An acidic protein surface is a demanding partner, because every carboxylate that a binder buries must be compensated for the water it loses. The site studied here, on a DUF5348 domain-containing protein from Clostridium, set aspartates and glutamates among aliphatic and aromatic side chains, mostly on strands and loops. The binder was an antibody Fv, numbered here sequentially along each chain.

Target sequence: MEKQEFQVGDMIYCIDEDYREFEDIVVSVELERDGTICYTGDNGWDFFKEDIGKEIFRTREERSKFLSRP

Starting design: VH: QVQLQQPGAELVKPGASVKLSCKASGYTFTGYFMHWVKQRPGRGLEWIGRIAPQYGGTAYNEKFKSKATLTVDKPSSTAYMALSSLTSADSAVYYCARQFITPTESTFYWGQGTTLTVSS VL: QAVVTQESALTTSPGETVTLTCRSSTGAVTDRDRPNWVQEKPDHLFTGLIGGTSDRAPGVPARFSGSLIGDKAALTITGGQTEDEAIYFCALKFGDLTVFGGGTKLTVL

Folding the sequences together gives this model.
Amino acid sequence: MEKQEFQVGDMIYCIDEDYREFEDIVVSVELERDGTICYTGDNGWDFFKEDIGKEIFRTREERSKFLSRP
Amino acid sequence: QVQLQQPGAELVKPGASVKLSCKASGYTFTGYFMHWVKQRPGRGLEWIGRIAPQYGGTAYNEKFKSKATLTVDKPSSTAYMALSSLTSADSAVYYCARQFITPTESTFYWGQGTTLTVSS
Amino acid sequence: QAVVTQESALTTSPGETVTLTCRSSTGAVTDRDRPNWVQEKPDHLFTGLIGGTSDRAPGVPARFSGSLIGDKAALTITGGQTEDEAIYFCALKFGDLTVFGGGTKLTVL
Repeated sequence: MEKQEFQVGDMIYCIDEDYREFEDIVVSVELERDGTICYTGDNGWDFFKEDIGKEIFRTREERSKFLSRP
Repeated sequence: QVQLQQPGAELVKPGASVKLSCKASGYTFTGYFMHWVKQRPGRGLEWIGRIAPQYGGTAYNEKFKSKATLTVDKPSSTAYMALSSLTSADSAVYYCARQFITPTESTFYWGQGTTLTVSS
Repeated sequence: QAVVTQESALTTSPGETVTLTCRSSTGAVTDRDRPNWVQEKPDHLFTGLIGGTSDRAPGVPARFSGSLIGDKAALTITGGQTEDEAIYFCALKFGDLTVFGGGTKLTVL
């Protein structure tokens, strides 16, 4: 079973494919048929565990660290 | 009983703006996305955009980003779509359709549509 | 820009099983594309049938089922009825966007 990383109401810190920063709020957490967890933001974007630490971050600081990497 | 009430028709002149309404009842308004869809005469559906009533998050079809603006009024459980700088190409039937936020249960419930006629 | 493709028209008979398909220009359709099926009957009557690949909306007859078949989403009508004569649209999700197919006209003779 995949562990839940976010809950409804959590603020998330995001980057898009052009590395532009934006914030969103988790509005849905759902277990998929394959046992993975789908998170949905208020903007309608679905994201998954593999997106955390890449496009979705738990804090502004973590996102800033990612963006400042060489 | 779930209802999405839309005005049946709107007649407007070219160059004007219009604000189409979609009044929801019979369900928890903030638990569902609200979508707007354009149907031109004959057939075919174009997705215009979606608004999440809880925090106002939106997504738009790029074709409509300069044409449509989606808003909600939570106290009245009403979604709105404003269309600007109207031309005859905007003449169509416009639907609101709600969709449950949970992706695996994400079926639509459709309003009856508003027929918009843009004519001199 | 992503394109969703459906058969233009299909014909069936009462009591027969028919399958409508929904193809994505970006690759194989998966559950994460959130396949959705909508029925249009005369006078712009739209009914949501299926969401999230296979979840049937409340009140939709059990003869309507959704699935993934090969690289496509599919709507299967098992034991079709004359009242099932309609236009059927699929929709797929691409990120935060929704894209409708061109619709399939189902004739029931």

All structures, and all effects of mutations on binding, were computed rather than measured.

In the starting model, heavy-chain CDR-H2 lay against target I25, V27, D42 and N43, while CDR-H3 met target V27, S28 and E30. Light-chain R32, R34 and K93 formed salt bridges with target E50, E32 and D46. Each variant was made from, and compared with, the best design so far, termed the incumbent.

The first variant carried heavy-chain A52N, at a CDR-H2 alanine that rested against target D42. It was a far poorer predicted binder. No reliable pose emerged, so any crowding by the larger amide remained conjecture.

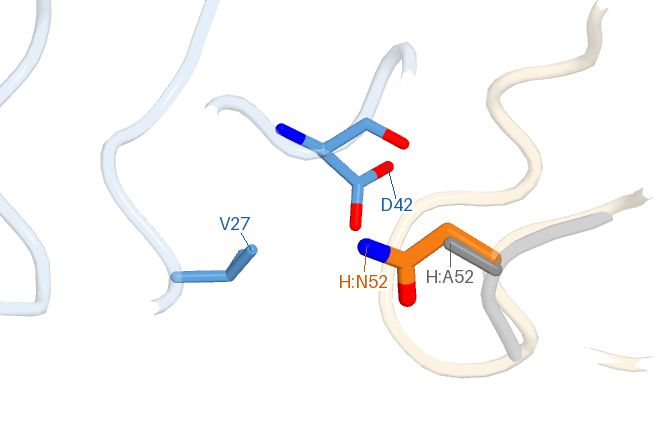
Heavy-chain A52N overlaid on the incumbent's pose near target V27 and D42, with the old side chain gray, the new one orange and target residues blue. These views use one predicted model apiece and draw its polar contacts as dashes; some don't hold up in repeat predictions, and the text doesn't count them.

Heavy-chain P103V replaced a CDR-H3 proline that lay against target E30. Computed binding was essentially unchanged, and proline was retained. Valine made a backbone hydrogen bond to E30, plausibly through the amide hydrogen that proline lacks, which may have offset the lost packing.

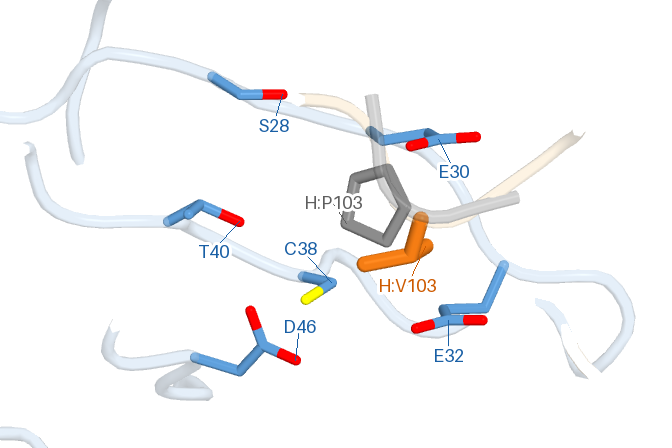
Heavy-chain P103V near target E30, C38 and T40.

In CDR-L3, light-chain D96Y changed an aspartate in contact with target W45. The variant was predicted to bind about as well as the incumbent and was not adopted. Tyrosine also lay against W45, and light-chain D55 gained a salt bridge to target R33, with no evident net benefit.

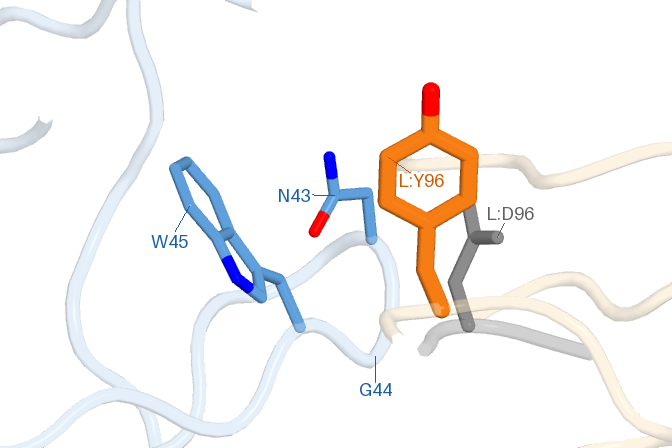
Light-chain D96Y near target N43, G44 and W45.

Heavy-chain F33Y, Y55S and I101T were introduced together. The phenylalanine had contacted target T40 and G44, the tyrosine target I25, V27 and D42, and the isoleucine target V27 and S28. Computed binding went down sharply, and the complex could not be modelled with confidence. Smaller, polar residues may have uncovered the nonpolar patch around V27, although no mutation was isolated.

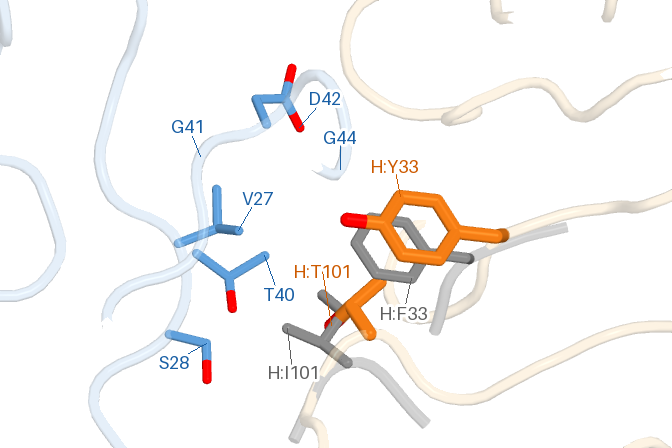
Heavy-chain F33Y and I101T near target V27, S28, T40 and G44.

Light-chain K93S replaced a CDR-L3 lysine that hydrogen-bonded to the backbone of target G44 and formed a salt bridge with target D46. This variant was predicted to bind much more weakly, and its placement was uncertain. Serine, short and neutral, presumably could not stand in for an ammonium group held between a carbonyl and a carboxylate.

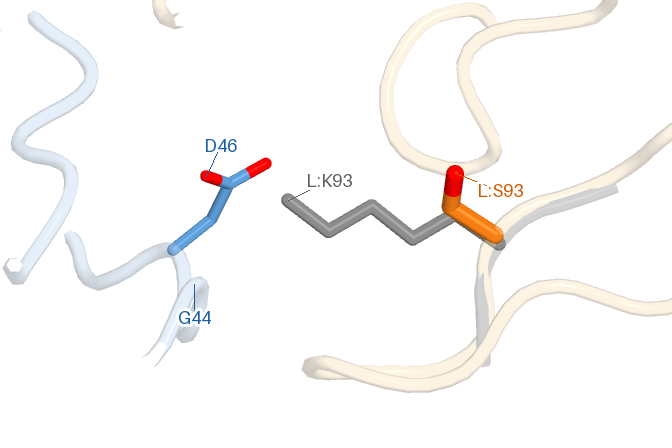
Light-chain K93S overlaid on the incumbent's pose near target G44 and D46.

The next variant combined heavy-chain G57K and A59L with light-chain D96E. The glycine backbone had bonded to target D42, the alanine had grazed target N43, and the aspartate had touched target W45. The result was a much poorer predicted binder with no dependable pose. Glycine permits backbone angles unfavorable to other residues, so distortion of CDR-H2 was one possible cause.

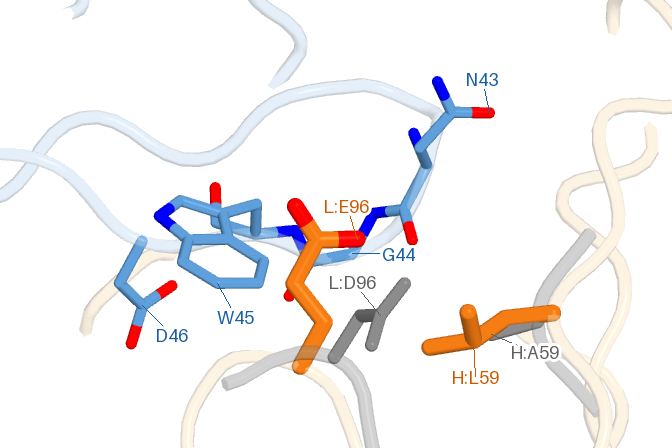
Light-chain D96E and heavy-chain A59L overlaid on the incumbent's pose near target N43 and W45.

Light-chain R32K exchanged one cation for another in CDR-L1, where arginine lay against target F48 and paired with target E50. Computed binding went down. Lysine kept the F48 contact but paired instead with target E32 and D34 and hydrogen-bonded to target T36, while heavy-chain T58 gained a backbone bond to target N43. These additions apparently did not make up for a flat guanidinium group suited to both the aromatic ring and E50.

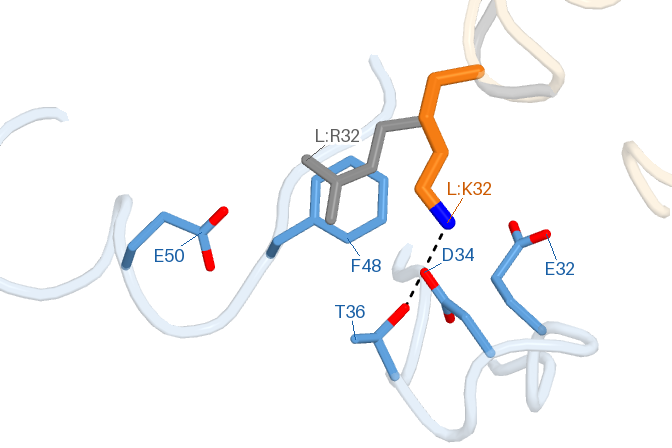
Light-chain R32K among target E32, D34, T36, F48 and E50.

Light-chain G95R added a side chain where a CDR-L3 glycine only brushed target G44 and W45. The variant was predicted to bind more tightly and became the incumbent. Arginine lay against W45 and formed a salt bridge with target E55. Its length and charge probably let it exploit an aromatic surface and an acid that glycine had left largely unused.

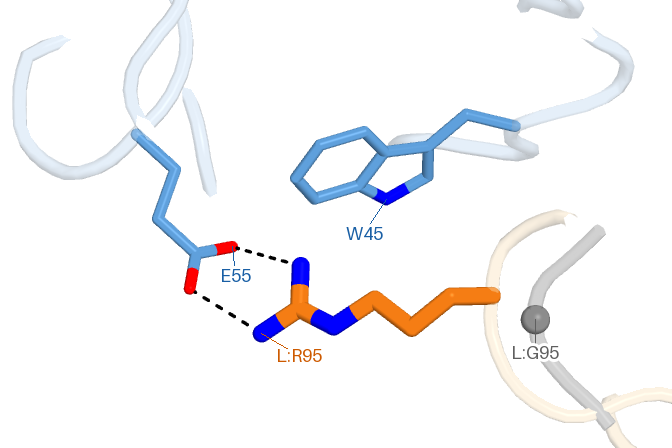
Light-chain G95R near target W45 and E55.

On this background, heavy-chain T58S and I101Y were combined with light-chain R32S. The threonine had marginal contact with target N43, the isoleucine touched target V27, and the arginine engaged target F48 and E50. Computed binding fell steeply. Tyrosine still met V27, but neither serine held a persistent contact, and light-chain R34 lost its salt bridge to target E32 while gaining a hydrogen bond to target T40. Lost charge pairing in CDR-L1 was a likely contributor.

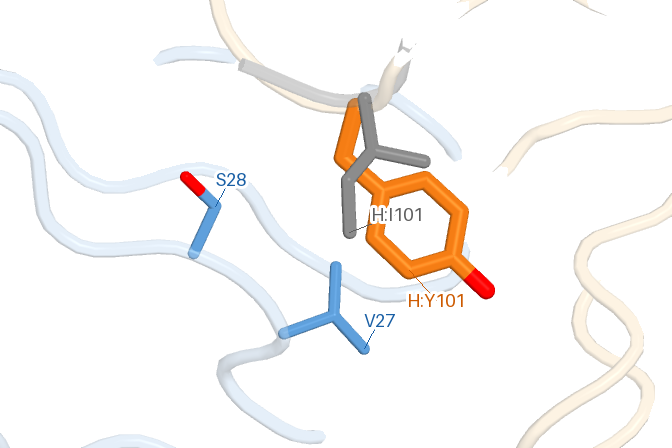
Heavy-chain I101Y near target V27 and S28.

Light-chain R95W placed an indole where arginine had contacted target W45 and paired with target E55. It gave a poorer predicted binder. Tryptophan preserved the W45 contact but could not form the salt bridge, suggesting that charge, and not bulk alone, underlay the advantage of arginine.

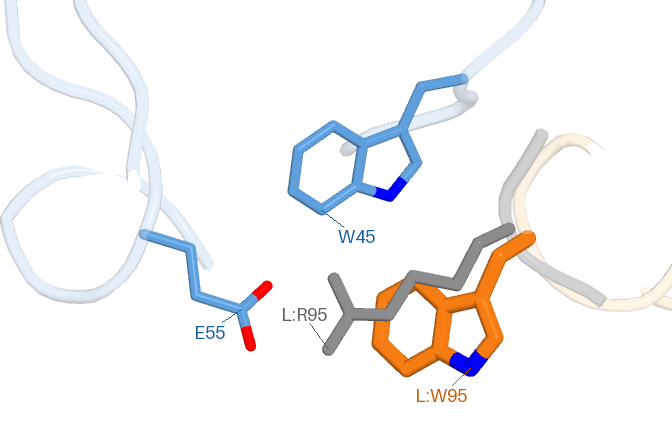
Light-chain R95W near target W45 and E55.

Light-chain K93S was then tested with light-chain R95 present, again replacing the lysine that bonded to target G44 and D46. Once more, computed binding dropped by a wide margin. Serine made no lasting contact with the target, and the nearby arginine evidently could not substitute for a charge at this particular spot.

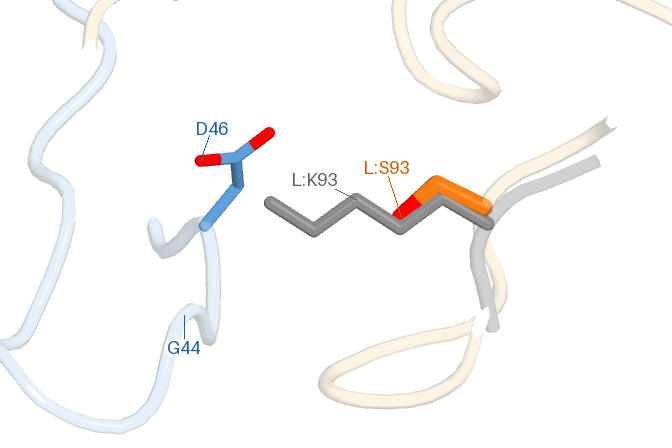
Light-chain K93S near target G44 and D46.

Heavy-chain A52N and P103V returned together with heavy-chain T104S. The alanine had rested on target D42 and the proline on target E30 and C38, while the threonine both packed against and hydrogen-bonded to E30. Computed binding went up, and all three mutations passed into the new incumbent. Asparagine added a hydrogen bond to D42, valine bonded to E30 through its backbone, and serine kept the hydrogen bonds of threonine, although heavy-chain residues 102 to 104 no longer packed against E30. Since A52N alone had been strongly unfavorable and P103V neutral, the gain seemed to depend on context, perhaps on T104S or the light-chain R95 acquired in between.

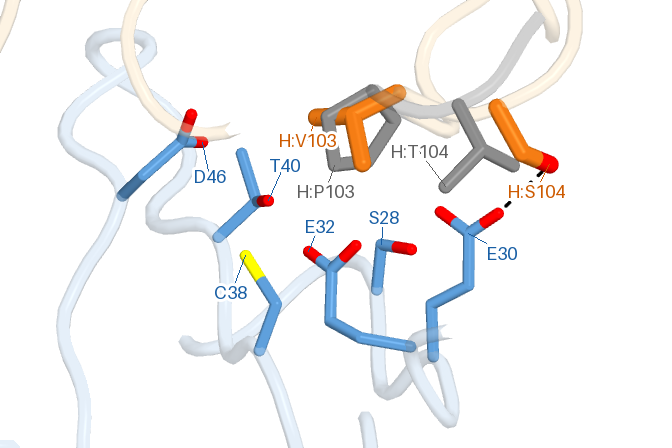
Heavy-chain P103V and T104S near target E30, E32 and C38.

Heavy-chain N52D, Y55W and G57S altered CDR-H2 residues that all hydrogen-bonded to target D42, with the tyrosine also covering target I25 and V27. The variant was predicted to bind far more weakly and could not be placed reliably. An aspartate beside D42 would be expected to repel it, though the larger ring or the loss of glycine could also have been responsible.

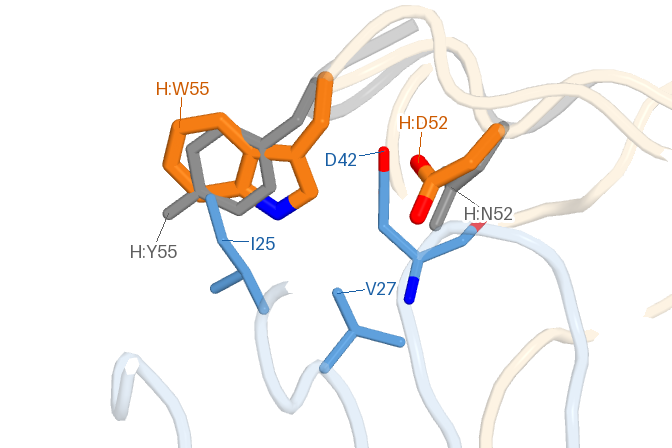
Heavy-chain Y55W and N52D overlaid on the incumbent's pose near target I25, V27 and D42.

Heavy-chain V103P and S104I, at residues hydrogen-bonded to target E30, were joined by light-chain R95K, at an arginine that now paired with target E17 and E55 and touched target W45. Computed binding held roughly steady, and the incumbent stayed. Proline and isoleucine packed against E30 in place of the hydrogen bonds, lysine kept W45 and E55 but not E17, and heavy-chain I101 regained contact with target V27. Packing apparently could replace polar contact at E30, and either cation seemed serviceable opposite E55.

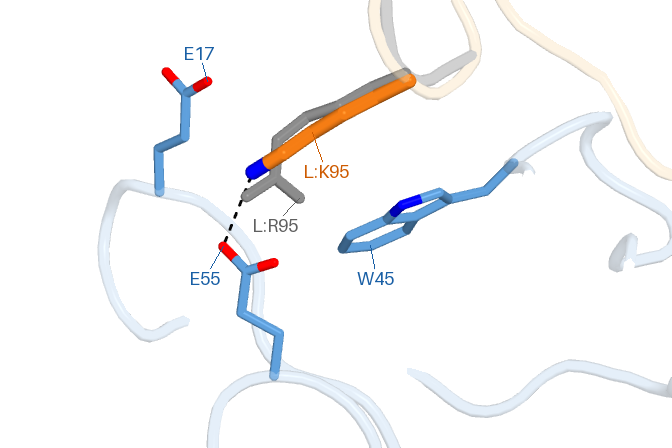
Light-chain R95K near target E17, W45 and E55.

Another variant brought together heavy-chain G56K and light-chain R32Y and K93Q. The glycine backbone had bonded to target D42, the arginine had engaged target F48 and E50, and the lysine target G44 and D46. Predicted binding was much weaker, with no trustworthy model of the complex. Neutralizing both light-chain cations was a plausible cause, in line with earlier changes there, but the effect of the heavy-chain mutation could not be separated.

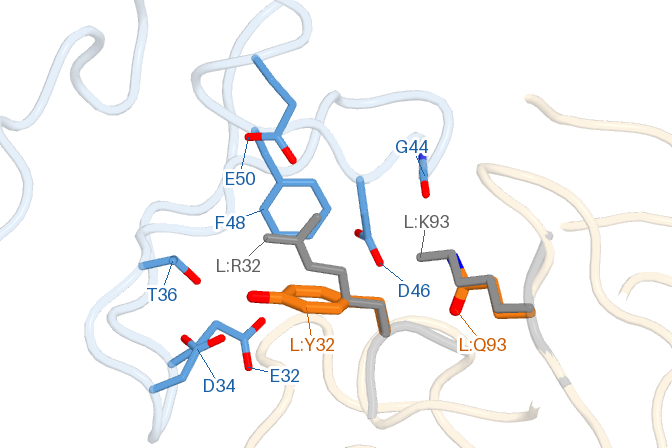
Light-chain R32Y and K93Q overlaid on the incumbent's pose near target G44, D46, F48 and E50.

Heavy-chain R50I and I101F were tested with light-chain S54F. The arginine had hydrogen-bonded to the backbone of target N43, whereas the isoleucine only skimmed target V27 and S28, and the serine target R33. The variant was a comparable predicted binder and was not carried forward. The N43 bond disappeared, but heavy-chain F101 settled against V27 and light-chain F54 against target R33, while heavy-chain F33 and T102 gained contact with target T40 and E30, respectively. Added packing may have balanced the lost bond.

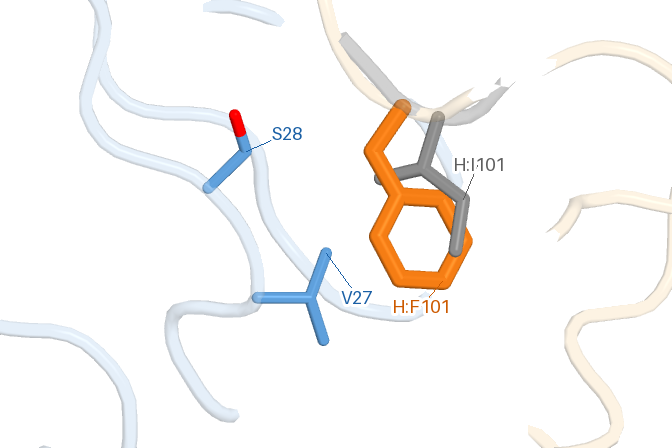
Heavy-chain I101F near target V27 and S28.

Heavy-chain F100G and F108L, at CDR-H3 residues without stable target contacts, accompanied a repeat of light-chain D96Y, at the aspartate beside target W45. This was a better predicted binder, and it became the incumbent. Tyrosine now reached target F22 and N43 as well as W45. Heavy-chain F33 and I101 gained packing against target T40, and heavy-chain T102 against target E30, while heavy-chain G56 and S104 lost their hydrogen bonds to the target. Because D96Y alone had been neutral in the starting design, the broader contact may have depended on a reshaped CDR-H3 or on the mutations adopted since.

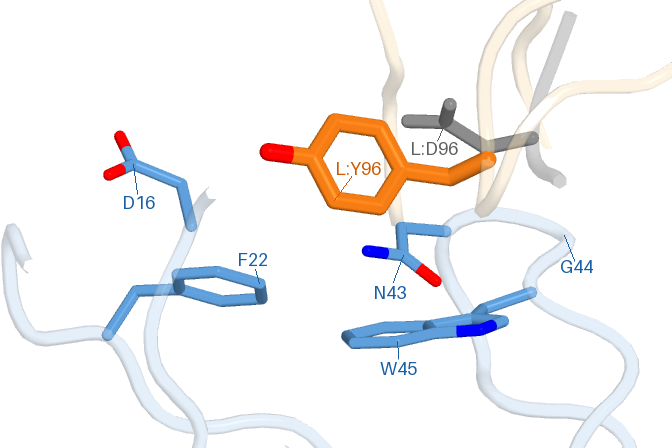
Light-chain D96Y near target F22, N43 and W45.

Heavy-chain Y55N was combined with light-chain R32Y and R95F. The tyrosine had covered target V27 and D42, and light-chain R32 had engaged target F48 and E50. Light-chain R95 had bonded to the backbone of target I15, touched target E17 and W45, and paired with target E55. Computed binding went down greatly, and no credible pose was obtained. Neutral rings probably could not replace the salt bridges, and asparagine may have left V27 exposed.

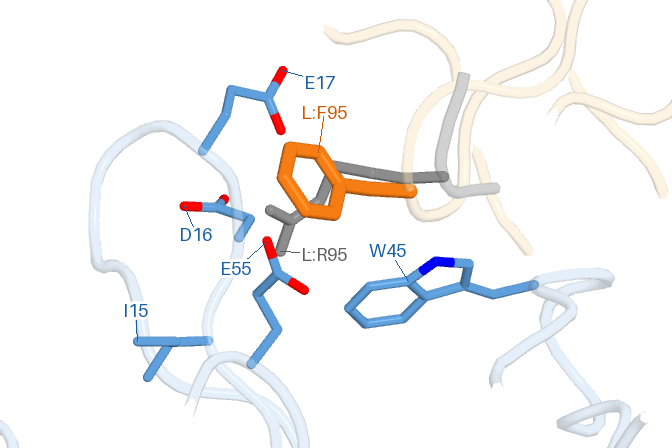
Light-chain R95F near target I15, E17, W45 and E55.

The best design overall thus carried heavy-chain A52N, F100G, P103V, T104S and F108L with light-chain G95R and D96Y. It was a far better predicted binder than the starting design, and its interface was modelled with confidence.

Final design: VH: QVQLQQPGAELVKPGASVKLSCKASGYTFTGYFMHWVKQRPGRGLEWIGRINPQYGGTAYNEKFKSKATLTVDKPSSTAYMALSSLTSADSAVYYCARQGITVSESTLYWGQGTTLTVSS VL: QAVVTQESALTTSPGETVTLTCRSSTGAVTDRDRPNWVQEKPDHLFTGLIGGTSDRAPGVPARFSGSLIGDKAALTITGGQTEDEAIYFCALKFRYLTVFGGGTKLTVL

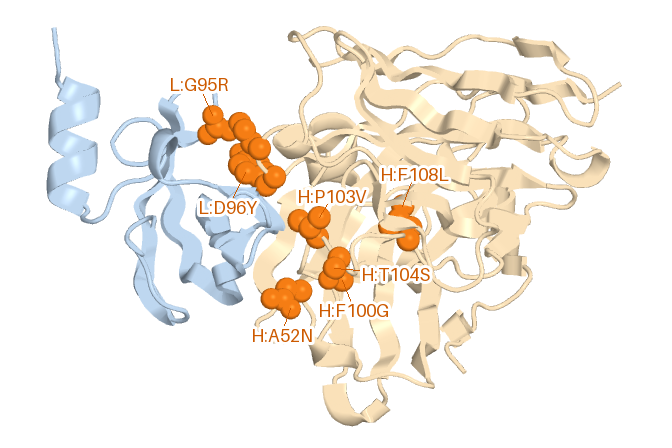
The final complex, with the target pale blue, the binder pale orange and side chains that differ from the start shown as orange spheres.

Taken together, the predictions favored long light-chain cations placed against particular target acids. The clearest cases were light-chain K93 at target G44 and D46, light-chain R32 (in preference to lysine) at target F48 and E50, and light-chain R95 (or possibly lysine) at target W45 and E55. Light-chain R34 paired with target E32 and D46 but was never varied. Around target D42 and V27, the favored arrangement was heavy-chain N52, Y55 and G57, that is, a neutral hydrogen-bond donor, an aromatic ring and a glycine, with heavy-chain F33 covering target T40 and G44 nearby. Heavy-chain N52, like light-chain Y96 against target F22 and W45, was favored only in combination with other changes, while the CDR-H3 residues facing target E30 could be polar or nonpolar. The predictions argued against neutral residues at light-chain positions 32, 93 and 95 and, on the weaker evidence of combined mutations, against shrinking heavy-chain Y55, replacing the CDR-H2 glycines or setting an acid beside target D42.